Designing a nanobody against an HPt domain

This site asks a binder to cover greasy side chains while finding polar partners for the acids beside them. The target is an HPt domain-containing protein from a Leptospiraceae bacterium, and the site is a largely helical surface that mixes leucine, phenylalanine and methionine with aspartate and glutamate.

Target sequence: MQPDEPLNYSAITELADGDVAFLKEFIESMQTTLTDFDRDFRMHLLERNTEKLRAMVHNMKPTLEGFGMHSLTEHIRTARELAHAAHCDERQLRSSADDVRRAIAELKGYLRVKADGLP

Starting nanobody: QVKLEESGGGSVQTGGSLRLTCAASGRTFVLRDMGWFRQAPGKEREFVSGINLLSGSKGYADSVKGRFTISRDNAKNTVDLQMNSLKPEDTAIYYCAAGLLGYSFSRESHWRYWGQGTQVTVSS

Backbone model:
Amino acid sequence: MQPDEPLNYSAITELADGDVAFLKEFIESMQTTLTDFDRDFRMHLLERNTEKLRAMVHNMKPTLEGFGMHSLTEHIRTARELAHAAHCDERQLRSSADDVRRAIAELKGYLRVKADGLP
Amino acid sequence: QVKLEESGGGSVQTGGSLRLTCAASGRTFVLRDMGWFRQAPGKEREFVSGINLLSGSKGYADSVKGRFTISRDNAKNTVDLQMNSLKPEDTAIYYCAAGLLGYSFSRESHWRYWGQGTQVTVSS
Repeated sequence: MQPDEPLNYSAITELADGDVAFLKEFIESMQTTLTDFDRDFRMHLLERNTEKLRAMVHNMKPTLEGFGMHSLTEHIRTARELAHAAHCDERQLRSSADDVRRAIAELKGYLRVKADGLP
Repeated sequence: QVKLEESGGGSVQTGGSLRLTCAASGRTFVLRDMGWFRQAPGKEREFVSGINLLSGSKGYADSVKGRFTISRDNAKNTVDLQMNSLKPEDTAIYYCAAGLLGYSFSRESHWRYWGQGTQVTVSS
């Protein structure tokens, strides 16, 4: 049921191939990456540092696409468009950063539920 | 899971060269990045160089840029760090690291697996 999942969990379990210890390690790495991304993205967005935004999103793209993080990907796109707009005010940037944060929180919560269900 | 083993450390004089190798074993197909950190006595561990194993994109700390070169051999699951024009300030334990995910080489938290380290000593 892909529309109800904030990410493609089967891609993670397929990568783990039955190795529960690895699955736990991978989920922890994803949690850490998402936490760091939220902080860095918000900082660079509010500074309108479009070069740093481009670089970090480019490097994150395999994770976003490879694990089906579609909602987060769309919020990132919208936020970056605002950062490039000549007329975007700070209230709009903060609102788009909050959308990214909420999408990340959803992903992290989903992953936490999945990790808690592991032996 | 994944194990990392460094080799190639040793002692050289200022201006000399060394080549470090890190060999990965275990579930290596899951690795995204490999790289090197170093820790001098009494200092915090710092990023040296990293490479994305899929794209080949490379990163270097400013202090080593132009002197060090990272390279990979995906068939052997190894990365090498060629260190030229060595200075006494490069003296440190060099750690191989490997990561599963991340968007920044310099963030230590993006590196999941760590080797035991190999000593590099550069004398005047």

Numbering runs sequentially along each chain and follows no antibody scheme. Every structure and effect described here comes from computational prediction, not measurement.

At the start, the binder's CDR1 loop lies against target L15, A16 and F22, while CDR3 stretches from target F22 to D40 and reaches M56 and M60. Each variant is built on the best design so far, called the current lead.

1. This variant changes L to I at position 100 and Y to I at position 103, both in CDR3. Next to the starting design, it is predicted to bind far worse. Binder L100 originally rests on target F22 and F26, while Y103 lies against target F37, M56 and M60, among others, and hydrogen-bonds to D40. The variant has no reliable modelled pose, so its contacts cannot tell us which change matters.

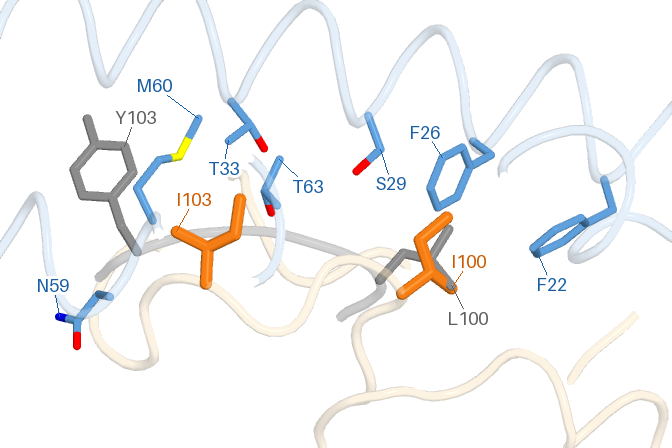
The L to I change at 100 and Y to I at 103 near target F22, F26 and M60, with old side chains gray, new ones orange and target residues blue. Each close-up shows one of several predicted models, with close polar atoms joined by dashes; the text follows the consensus of the predictions, so the two can differ.

2. V to S at position 30, in CDR1, probably makes a better binder, according to the prediction. Serine touches target F22 just as valine does, and binder R27 now settles against that ring too. The smaller side chain may leave room for the arginine. This variant becomes the current lead.

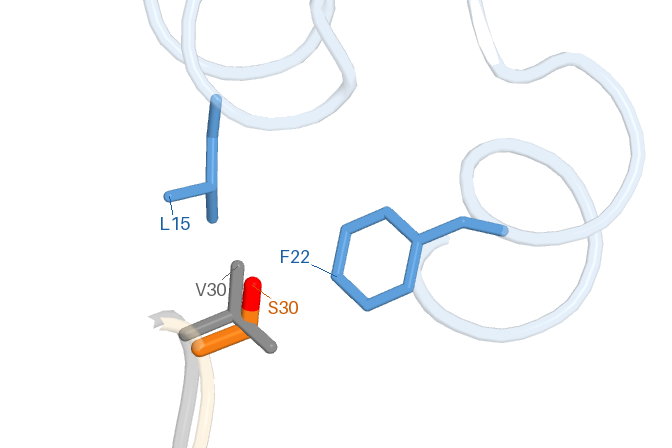
V to S at position 30, with target L15 and F22.

3. With Y to H at position 103 and Y to N at position 113, both in CDR3, predicted binding strength is far lower than for the current lead. Histidine keeps the hydrogen bond to target D40, but loses contact with T33 and the bonds to the D36 and F37 backbone. Binder N113 only grazes target E25, to which tyrosine hydrogen-bonds. CDR1 also rearranges, with binder T28 and L31 replacing R27 and S30 on target F22. Either shortened side chain could be responsible.

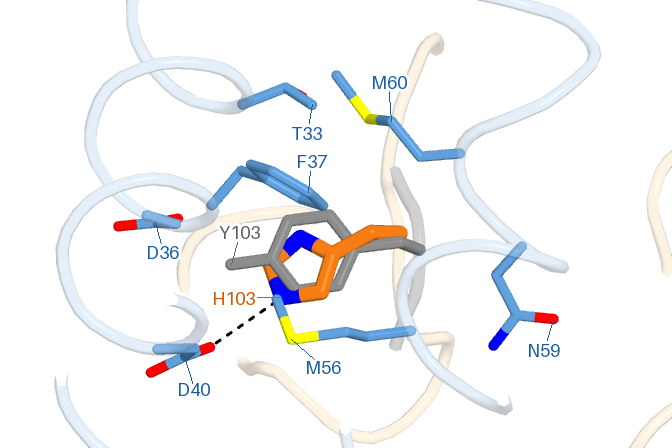
Y to H at position 103, with target T33, D36, F37, D40 and M60.

4. The variant with L to S at position 101, in CDR3, and Y to H at position 103 is expected to lose much of its affinity. In the current lead, binder L101 covers target F26, S29 and M30. Serine offers little to such a greasy patch, and histidine is smaller than the tyrosine it replaces. No dependable pose emerges, so these remain chemical guesses.

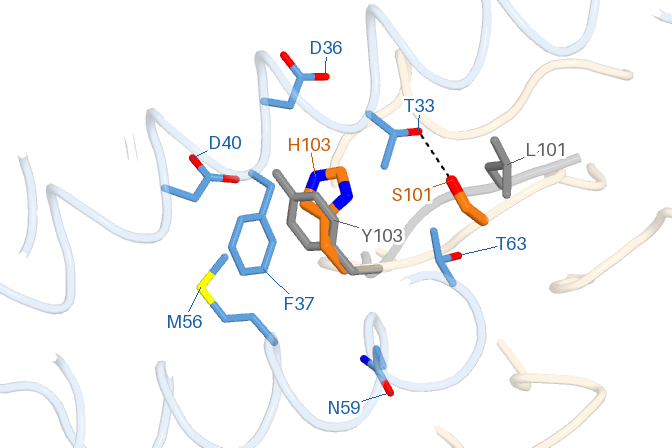
L to S at 101 and Y to H at 103, with target T33, F37, M56 and T63.

5. Under F to S at position 29 in CDR1 and L to S at position 54 in CDR2, modelled binding is better. Binder F29 only brushes target L15 in the current lead, L54 has no lasting target contact, and neither serine finds one. The contacts do not explain the gain. Both changes are carried forward in the new lead.

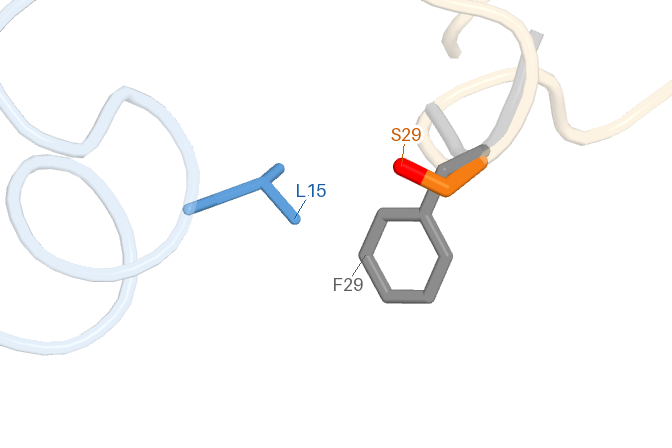
F to S at position 29, with target L15.

6. L to Y at position 100 is predicted to diminish affinity sharply. Tyrosine keeps leucine's contacts with target F22, F26 and S29 and adds hydrogen bonds to E25 and S29. Elsewhere, however, hydrogen bonds vanish between binder R32 and the target N59 backbone and between binder H110 and target D36, while binder R112 switches its salt bridge from target E28 to E25. The bulkier ring may disturb how the loops sit, outweighing its local gains.

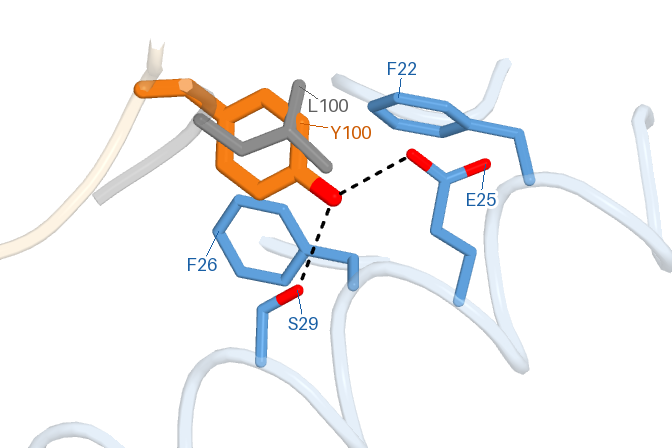
L to Y at position 100, with target F22, E25, F26 and S29.

7. Next to the current lead, the variant with H to Q at position 110 and W to Y at position 111, both in CDR3, is predicted to bind better. Glutamine keeps histidine's hydrogen bond to target D36, and its flexible amide also touches and bonds to T33. Neither residue at 111 holds a steady target contact. Binder L101 gains target T33 and binder R107 forms a salt bridge with target D36, although binder R32 and Y103 lose bonds to the target backbone. Glutamine offers the more visible explanation, but its effect is not isolated. The pair enters the lead.

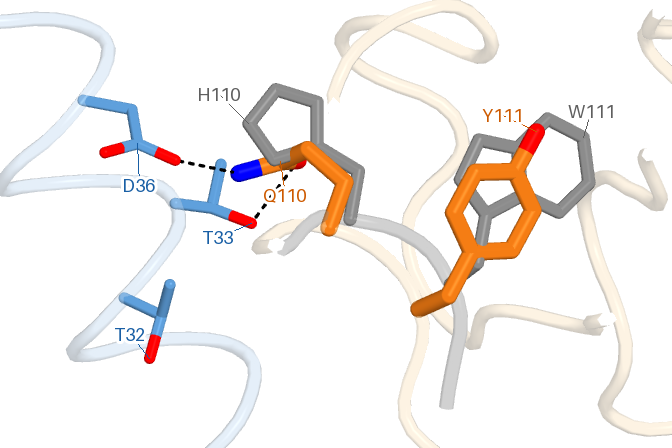
H to Q at 110 and W to Y at 111, with target T32, T33 and D36.

8. S to F at position 30 with Q to N at position 110 gives what the prediction rates as probably a worse binder. Phenylalanine keeps the contact with target F22 and adds L15. Asparagine, one carbon shorter than glutamine, no longer holds target T33 or D36. Either crowding in CDR1 or lost reach in CDR3 could account for the decline.

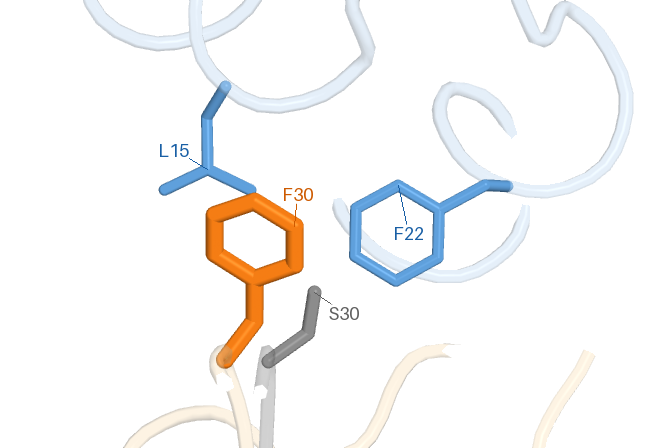
S to F at position 30, with target L15 and F22.

9. With Y to G at position 103 and Y to R at position 113, computed binding strength falls far below that of the current lead. Glycine gives up the tyrosine's packing and its bond to target D40, and merely skims N59. Binder R113 trades a hydrogen bond and packing at target E25 for a salt bridge, while binder R107 loses its bridge to target D36. The missing ring at 103 is a plausible cause, though the changes come together.

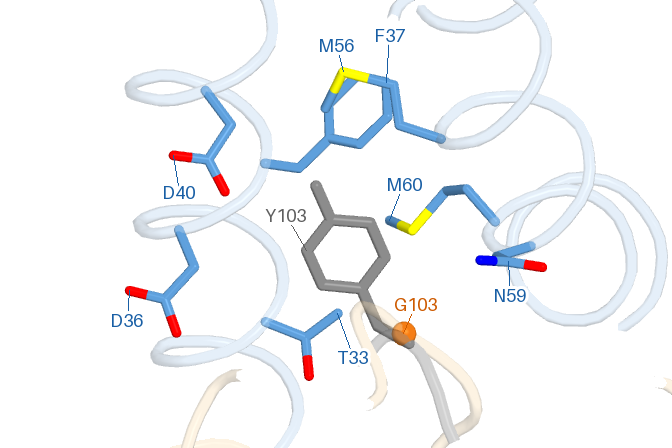
Y to G at position 103, with target F37, D40, M56, N59 and M60.

10. The variant with S to Y at position 30 and Y to T at position 103 is expected to lose affinity heavily. Binder Y30 keeps target F22, adds L15 and hydrogen-bonds to the L15 backbone. Binder T103 retains target T33 and M60 but not D36, F37, D40 or M56, and the binder R107 bridge to D36 breaks. Whatever CDR1 gains does not appear to offset these losses.

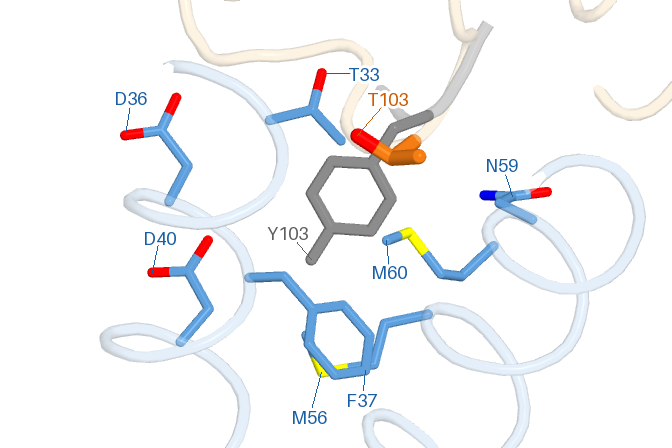
Y to T at position 103, with target T33, F37, D40 and M60.

11. Under Q to N at position 110 and R to V at position 112, in CDR3, predicted binding is essentially unaffected, and the lead stays as it is. Asparagine again lets go of target T33 and D36. Valine only grazes target E25 and S29, whereas arginine lies against E25. Unless the effects cancel, these contacts seem dispensable, which casts suspicion on binder F30 in variant 8.

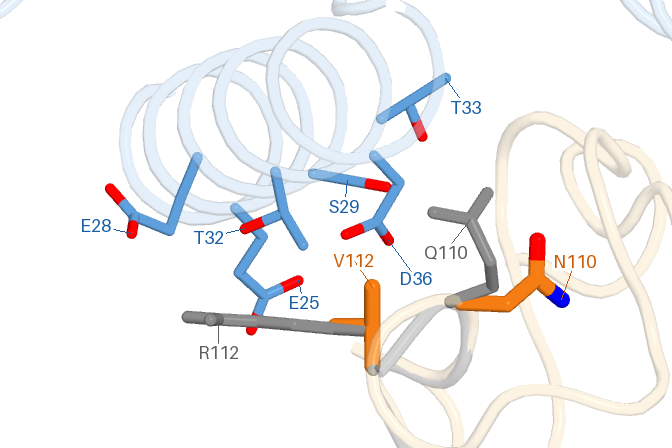
Q to N at 110 and R to V at 112, with target E25, S29, T33 and D36.

12. R to F at position 27 in CDR1 with S to Y at position 109 in CDR3 is predicted to diminish affinity greatly. Binder R27 hydrogen-bonds to the backbone of target L15 and A16, touches F22 and pairs with D19. Phenylalanine can make none of these polar bonds and finds no stable contact. Binder Y109 keeps serine's bond to target D36 and spreads over S29, T32 and T33. The pose shifts, bringing binder S55 to target H58 and N59 and taking binder S30 off target F22. Lost anchoring or added bulk could drive the movement.

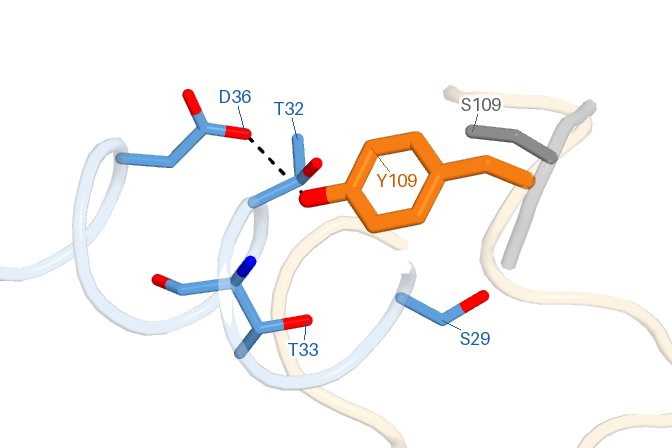
S to Y at position 109, with target S29, T32, T33 and D36 and the old binder laid onto the new pose.

13. Next to the current lead, the variant with only Y to I at position 103 is predicted to bind far worse. Isoleucine keeps target T33 and M60 and makes a backbone hydrogen bond to N59, but loses D36, F37, M56 and the bond to D40. Binder R107 also loses its bridge to target D36. Being hydrophobic is evidently not enough here, and this change may suffice to explain variant 1.

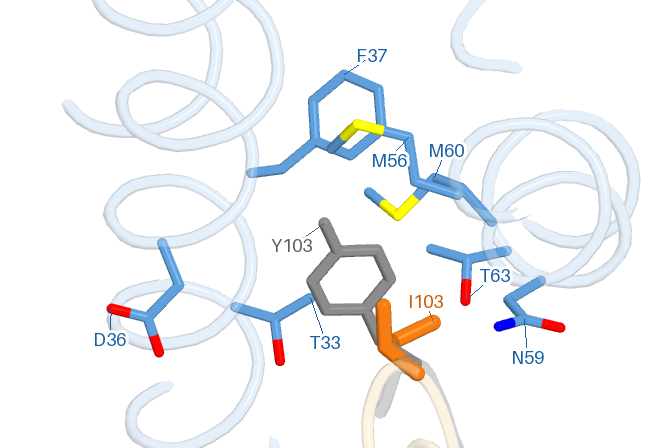
Y to I at position 103, with target T33, F37, M56, N59 and M60.

14. Y to Q at position 103 probably makes a far worse binder, as modelled. Glutamine could in principle hydrogen-bond to target D40, yet it keeps and loses the same target partners at this position as isoleucine, and the binder R107 bridge to target D36 goes again. The site seems to need both a broad ring and a polar tip.

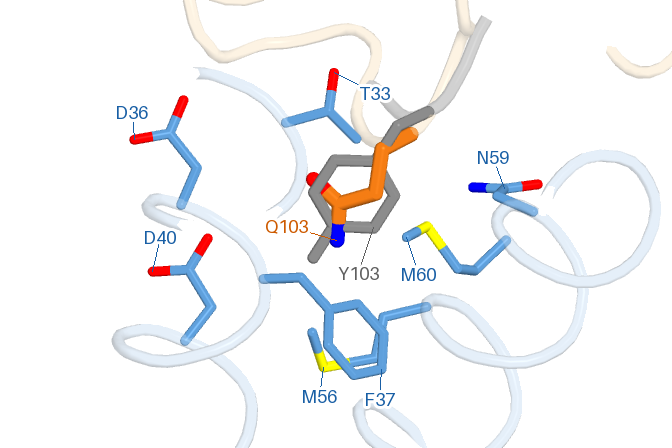
Y to Q at position 103, with target T33, F37, D40 and M60.

15. With L to R at position 101 and Y to R at position 113, predicted binding strength is far lower than for the current lead. Binder R101 keeps target F26, reaches F67 and makes a backbone bond to T33, but gives up leucine's packing on S29, M30 and T33. Binder R113 again forms a salt bridge with target E25, while binder R107 loses its bridge to target D36. A charge among greasy residues may be costly, but neither arginine is tested alone.

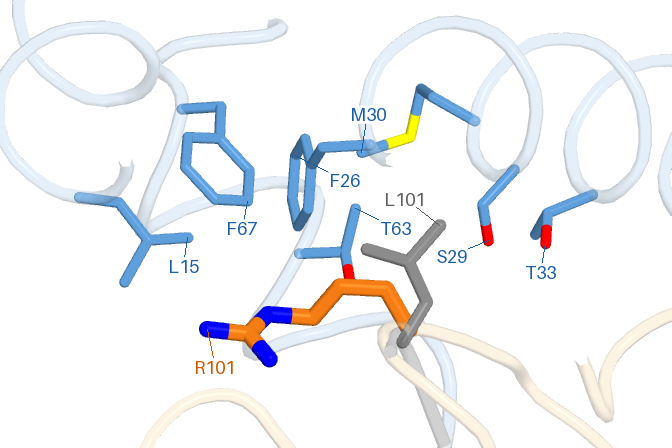
L to R at position 101, with target F26, S29, M30, T33 and F67.

The best design overall is variant 7, which carries S at positions 29, 30 and 54, Q at 110 and Y at 111. Its interface is modelled with confidence, and it is predicted to bind far better than the start.

Final nanobody: QVKLEESGGGSVQTGGSLRLTCAASGRTSSLRDMGWFRQAPGKEREFVSGINLSSGSKGYADSVKGRFTISRDNAKNTVDLQMNSLKPEDTAIYYCAAGLLGYSFSRESQYRYWGQGTQVTVSS

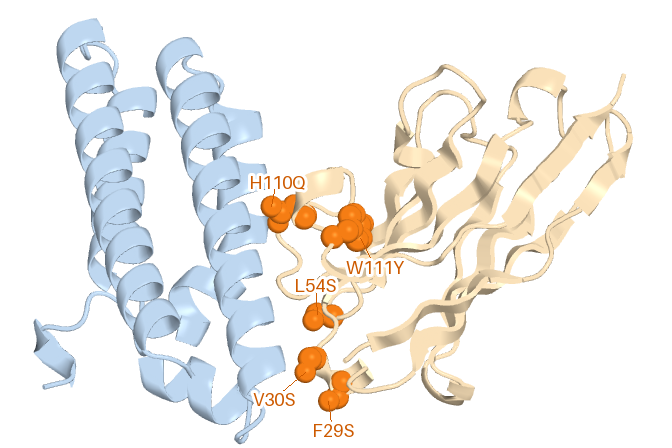
The final complex, with the target pale blue, the binder pale orange and side chains that differ from the start as orange spheres.

The predictions favor a binder built around Y103, whose ring covers target T33, F37, M56 and M60 while its hydroxyl bonds to D40. Every variant that replaces it fares far worse. Beside it, they favor leucines at 100 and 101 over target F22, F26 and M30, with the clearest evidence at 100.

Around this core, the favored design meets the target's acids with polar partners: binder R27 at D19, R107 at D36 and D40, S109 at D36, and Y113 at E25. None of these is tested alone, and positions 110 and 112 appear more forgiving. A small serine is preferred at binder position 30, and serines at 29 and 54 are favored as a pair.

The predictions argue against shrinking position 103 or placing tyrosine at 100 and, less directly, against rings at 30 or polar residues at 101. On this target, a new local bond is no assurance of better predicted binding if established contacts are lost along the way.